Q: How does a small binder hold on to a long, mostly helical surface where greasy side chains lie among charged and polar ones? The target is a type III secretion protein from Shewanella, possibly a single domain of it, and the minibinder has 63 residues.

Target: MISQLVQIKQIKADRAEHALRKQQQILTQANGRLNRANQEAIDYRVWRKEEEEQLFSQAKESCLKLKELEQLQQHIAILHDKEASLRQEAAEIELSRDNEQDILKQRQKTVLLANKATEKFKLLKQQDDIEREYRAQYQEEMEQEDRRIMSKGELPC

Starting binder: MKKLSRQEVVEIFPAPLTRFFEKASEKLAKLGKKGSREKRKEILREARSSTSSALRKLVKLLQ

In silico complex, binder last:
Amino acid sequence: MISQLVQIKQIKADRAEHALRKQQQILTQANGRLNRANQEAIDYRVWRKEEEEQLFSQAKESCLKLKELEQLQQHIAILHDKEASLRQEAAEIELSRDNEQDILKQRQKTVLLANKATEKFKLLKQQDDIEREYRAQYQEEMEQEDRRIMSKGELPC
Amino acid sequence: MKKLSRQEVVEIFPAPLTRFFEKASEKLAKLGKKGSREKRKEILREARSSTSSALRKLVKLLQ
């Protein structure tokens, strides 16, 4: 009876460990996505700064009218909007990664509790095994004593 | 009001075109995870408006 409970608790602990390992893989993948998103935003910023310098060089060689300066400003605004969009995407990915980290903490707690339960029932089984062995030994001693008395009474004297 | 030659405008015009977008970029970086797409758009809209105002002043200085 107690050994069946130990087995049930061990199965539950094994399932918790499996879920933790799965969540660790999910978090590793989420960190990879975050790193790539951050790098994309950085790479775009470098490109955007170079593109702006080229646009200014071209504008310096042309006729600078208000309309042309406003068109240039619209182009620069588009570049900055794209960069800000990439940063926003990275921030959203970071929030998703943070959620997976919270789930990992939940899985770790579940494993800890399941392992404590398994240890508790293993100790109860050990105590029960000791008591059963002691009781069996005492019963055998009493049965041997009864046979000795019976045999002594049957001896030809 | 001080008027500027075309050559003087050519040398200074990049600053007003980029100044407010660079300030906006700093604000967006400080927002981090707490920012929203709508707040990002508001910050960039303000930078665009400030840039347009600065360009109008610069053109008034042109001879």

A: It has to cover the nonpolar groups while leaving the polar ones with partners or access to water. This binder presents two helices and the loop between them. All structures and outcomes here are computed, and none is measured. Each candidate is compared with the parent, the best design up to that point.

Q: How does predicted affinity change with T51->M in the binder's second helix?

A: It falls sharply, and the parent stays. Threonine and methionine both rest against target Q73, so the contacts do not explain the loss. The longer side chain may simply fit this spot poorly.

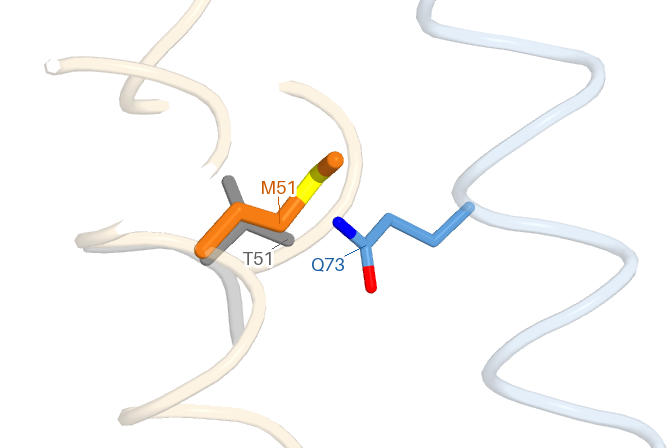
T51->M is shown beside target Q73, with the old side chain gray, the new one orange and target residues blue. Here and below, any dashes link polar atoms that lie close in one sampled model; the description keeps to bonds found in a majority of the models.

Q: Would L17->M + L44->M, one in each helix, make the binder hold the target any differently?

A: Yes, more strongly by prediction, and this candidate becomes the parent. Binder M17 keeps the leucine's contacts with target F56, L72 and Q73 and adds L69. Position 44 trades target D81 for H80 and A84. Binder R40 also gains a hydrogen bond to target Q88, while binder E22 loses its salt bridge to target R48. Flexible methionines may follow this surface better than branched leucines, though neither substitution can be credited alone.

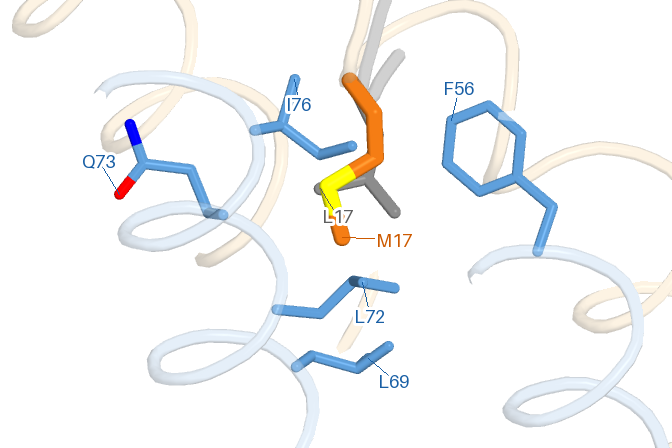
L17->M is shown with target F56, L69, L72, Q73 and I76.

Q: Is P14->K + F21->L, both in the first helix, expected to enhance or reduce affinity?

A: It is expected to reduce it greatly. Binder K14 stays on target F56 and adds a salt bridge to E53, and binder L21 meets target I76, A77 and H80 as the phenylalanine does. However, binder F13 comes away from target F56, A59 and K60. That loss, or the smaller side chain at 21, may outweigh the new charge pairing.

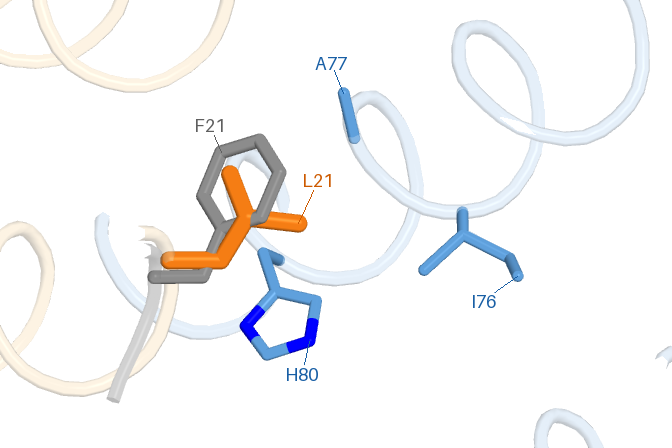
F21->L is shown with target I76, A77 and H80.

Q: Does F21->Y retain, exceed or fall short of the parent's binding?

A: It retains it in the prediction, so the parent is unchanged. Tyrosine lies against the same target I76, A77 and H80. The ring presumably does the work, with the hydroxyl tolerated but adding little.

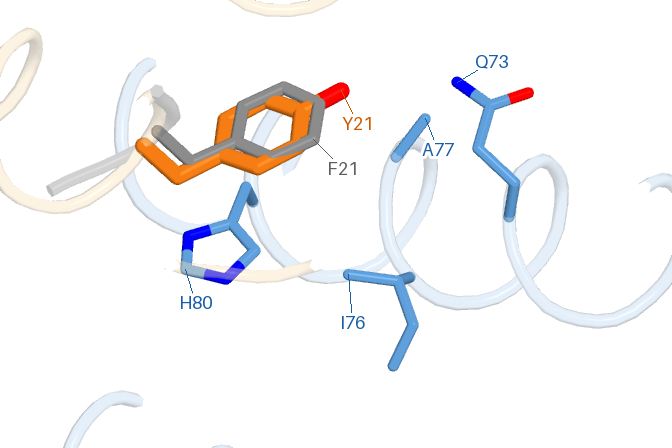
F21->Y is shown with target Q73, I76, A77 and H80.

Q: What would you anticipate from L28->V + R37->L?

A: A decline in predicted binding. In the first helix, binder L28 only grazes target A84, and valine makes no lasting contact. In the second, leucine at 37 still touches target Q88 but cannot replace the arginine's salt bridge to E92. The missing charge is a plausible cause, although the valine could contribute.

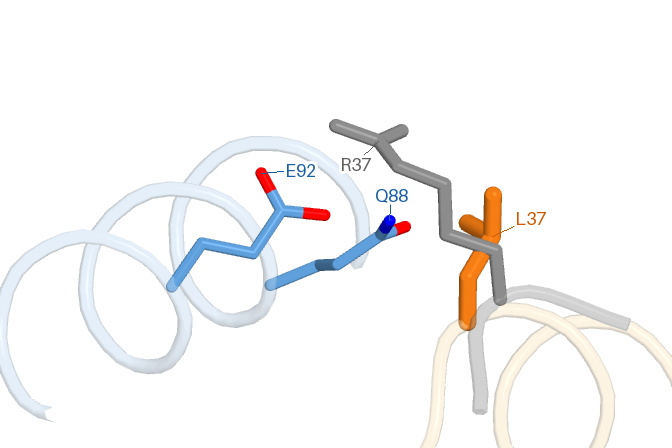
R37->L is shown with target Q88 and E92.

Q: What happens to predicted affinity with P14->I?

A: It falls steeply. Isoleucine touches target F56 just as proline does, yet neighboring binder F13 again loses target F56, A59 and K60. Proline restricts the backbone and may shape this stretch of helix in a way that a merely hydrophobic replacement cannot.

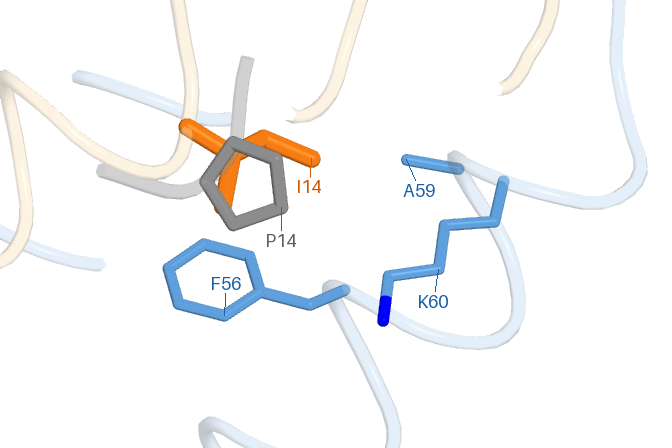
P14->I is shown with target F56, A59 and K60.

Q: Would F21->K + A29->L, both in the first helix, alter binding?

A: Yes, it is predicted to be far weaker, and the binder has no reliable placement on the target. In the parent, binder F21 covers target I76, A77 and H80, while binder A29 only brushes target R87. Putting a charge on that largely nonpolar patch is probably costly, but the added bulk at 29 cannot be ruled out.

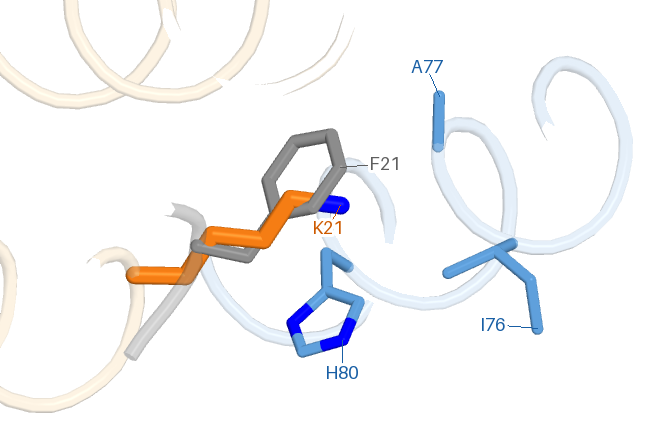
F21->K is shown with target I76, A77 and H80, the variant laid onto the parent's pose.

Q: Is R48->Y in the binder's second helix expected to be enhancing or reducing?

A: Neither, so it is not kept. The arginine touches target A77 and forms a salt bridge with D81. Tyrosine gives up that bridge, lies along target Q73, Q74 and A77, and makes a backbone hydrogen bond with Q73. Elsewhere, binder E22 pairs with target R45 and R48 but nears the like-charged E52, and binder R40 loses its hydrogen bond to target Q88. Gains and losses appear to cancel.

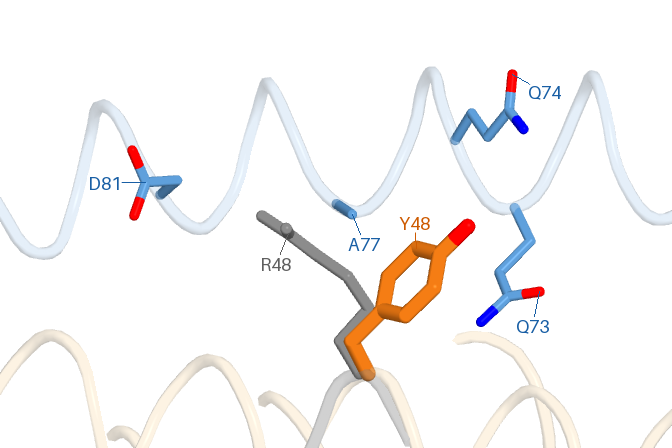
Binder R48->Y is shown with target Q73, Q74, A77 and D81.

Q: Where does G35->L, in the binder's loop, stand against the parent?

A: It exceeds the parent's predicted binding and is carried forward. Glycine hardly reaches target Q88, whereas leucine rests on it and makes a backbone hydrogen bond with it. Binder S36 gains a backbone hydrogen bond to the same glutamine, and binder R40 settles on target A84 and S85, though binder L55 leaves target Q73. A side chain here may steady the loop against the target helix.

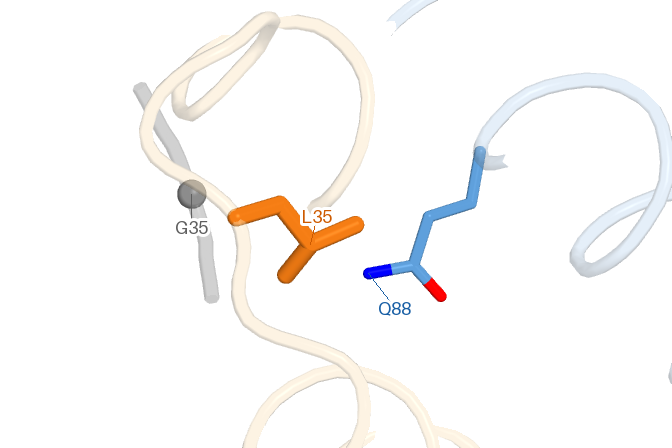
G35->L is shown with target Q88.

Q: If that position then changes again, L35->Y, what would you anticipate?

A: Essentially no change in predicted binding, so leucine stays. Tyrosine preserves both the packing and the backbone hydrogen bond at target Q88. Binder K34 picks up target L95 and binder L55 regains Q73, without evident benefit. Either bulky side chain seems able to supply what glycine lacks.

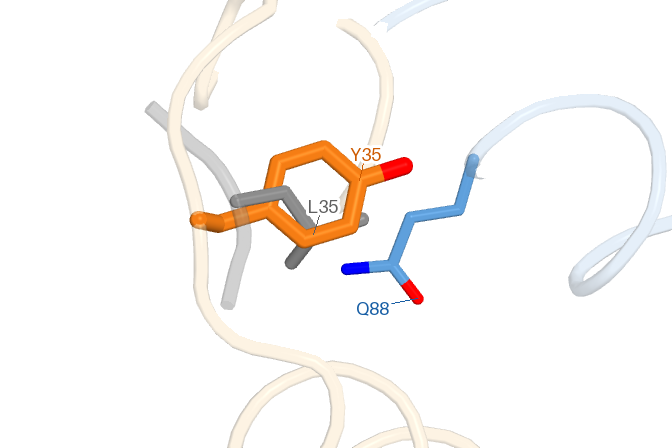
L35->Y is shown with target Q88.

Q: How does predicted affinity respond to V10->K + K33->I?

A: It drops heavily, and no dependable pose emerges. In the parent's first helix, V10 sits against target K60 and L64. Its loop residue K33 lies along target E94 and L95 and forms salt bridges with E94 and D98. The pair puts a positive charge beside a target lysine and removes one from an acidic patch, and either change could be damaging.

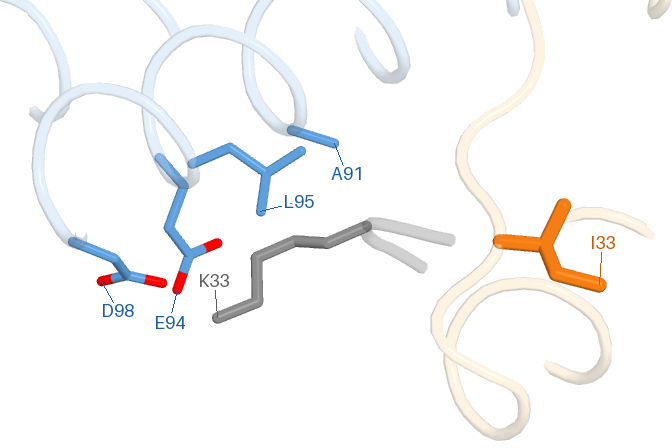
K33->I is shown with target A91, E94, L95 and D98, the variant laid onto the parent's pose.

Q: Would R6->L + R40->A leave binding any different?

A: Yes, much weaker in the model, with a shifted pose. Binder R6, early in the first helix, only skims target L64, and leucine holds no contact there. Binder R40 spans target A84, S85 and Q88 and hydrogen-bonds to Q88, which alanine scarcely reaches. Binder F13 also slips off target F56, A59 and K60. Shortening R40 looks the likelier cause, but the two substitutions are not separated.

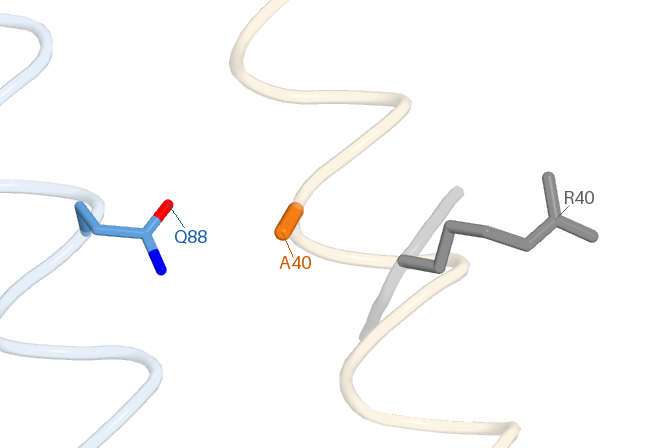
R40->A is shown with target Q88, the old binder laid onto the new pose.

Q: Should T18->I + R48->Y in the binder enhance or reduce affinity?

A: It is expected to do neither, and the parent stands. Position 18, in the first helix, touches target F56 either way, and tyrosine at 48 extends the contact from target A77 to Q73 and Q74. Binder M17, L28 and L35 gain target I76, A84 and R87, respectively, while binder F13 loses target F56, A59 and K60. Losing those F13 contacts therefore does not always bring a predicted penalty, perhaps because other packing can compensate.

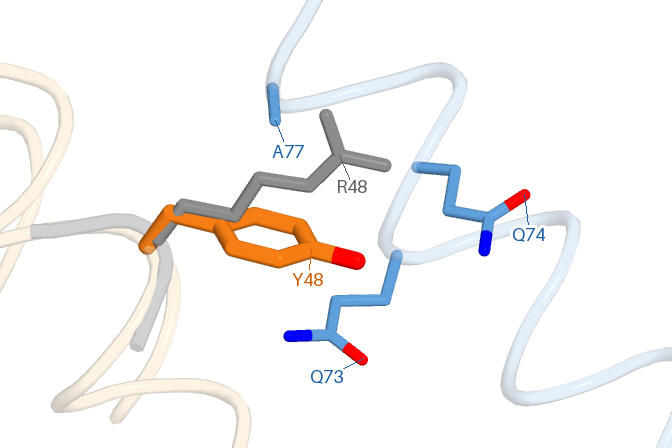
Binder R48->Y is shown with target Q73, Q74 and A77.

Q: Does binder R48->Y alone, now alongside L35, exceed, match or fall short of the parent?

A: It matches the parent's predicted binding and is again set aside. The arginine here touches just target A77, while tyrosine adds Q73, Q74 and a backbone hydrogen bond with Q73. Binder R40 gains a salt bridge to target D81, but binder M17 and L55 both lose target L69. Broader contact at 48 seems to rearrange the interface without strengthening it.

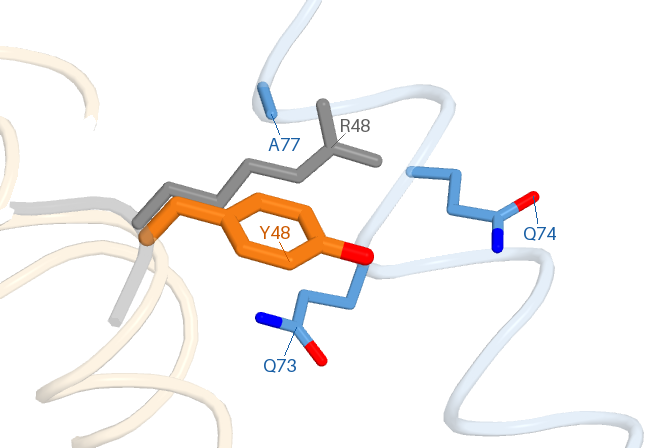
The single substitution R48->Y in the binder is shown with target Q73, Q74 and A77.

Q: What would you expect from S36->H in the loop?

A: A large decline in predicted binding, with the binder in a different pose. Serine's backbone hydrogen bond to target Q88 is gone, and histidine lies against target L95 instead. Since the lost bond involves the backbone, the larger ring may be incompatible with the loop placement that allows it.

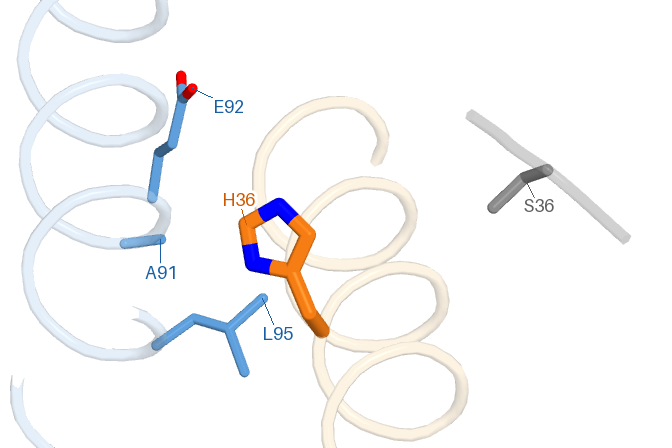
S36->H is shown with target A91, E92 and L95, the old binder laid onto the new pose.

Q: What does P14->A + R37->N do to predicted affinity?

A: It lowers it. Alanine keeps target F56 but loses the proline's contact with K60, and binder F13 leaves target F56, A59 and K60 while picking up Q73. Asparagine at 37 stays on target Q88 without the salt bridge to E92. Both changes echo earlier losses at these positions, so neither can take the blame alone.

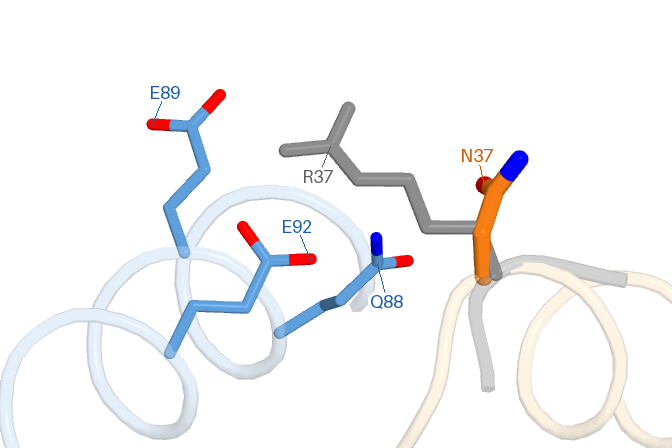
R37->N is shown with target Q88, E89 and E92.

Q: Which design is best overall?

A: The one carrying L17->M + L44->M + G35->L. It is predicted to bind far better than the start, and its interface is modelled with confidence.

Final binder: MKKLSRQEVVEIFPAPMTRFFEKASEKLAKLGKKLSREKRKEIMREARSSTSSALRKLVKLLQ

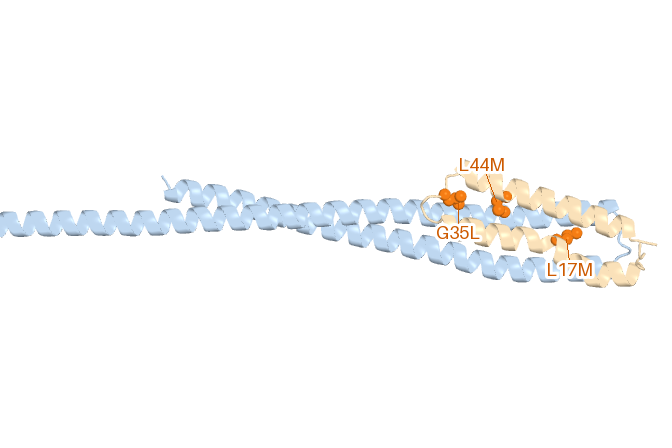
The final complex is shown with the target pale blue, the binder pale orange and the side chains that differ from the start as orange spheres.

Q: What does this target want from a binder?

A: The predictions favor nonpolar coverage of the target's F56, L64, L69 and L72 by binder V10, F13 and M17, with proline kept at 14. They favor an aromatic ring at binder 21, either phenylalanine or tyrosine, over target I76, A77 and H80. Methionines at binder 17 and 44 are favored as a pair.

Around target Q88, they favor leucine or tyrosine at binder 35, the small serine at 36 and the long arginine at 40. Binder K33 and R37 supply positive charge to target E94, D98 and E92, although the evidence for these two and for R40 comes from paired substitutions. Binder 48 accepts arginine or tyrosine.

The predictions argue against replacing binder P14, putting methionine at 51 or histidine at 36, and, less certainly, placing lysine at 10 or 21 or removing the positive charges that face the target's acidic patch.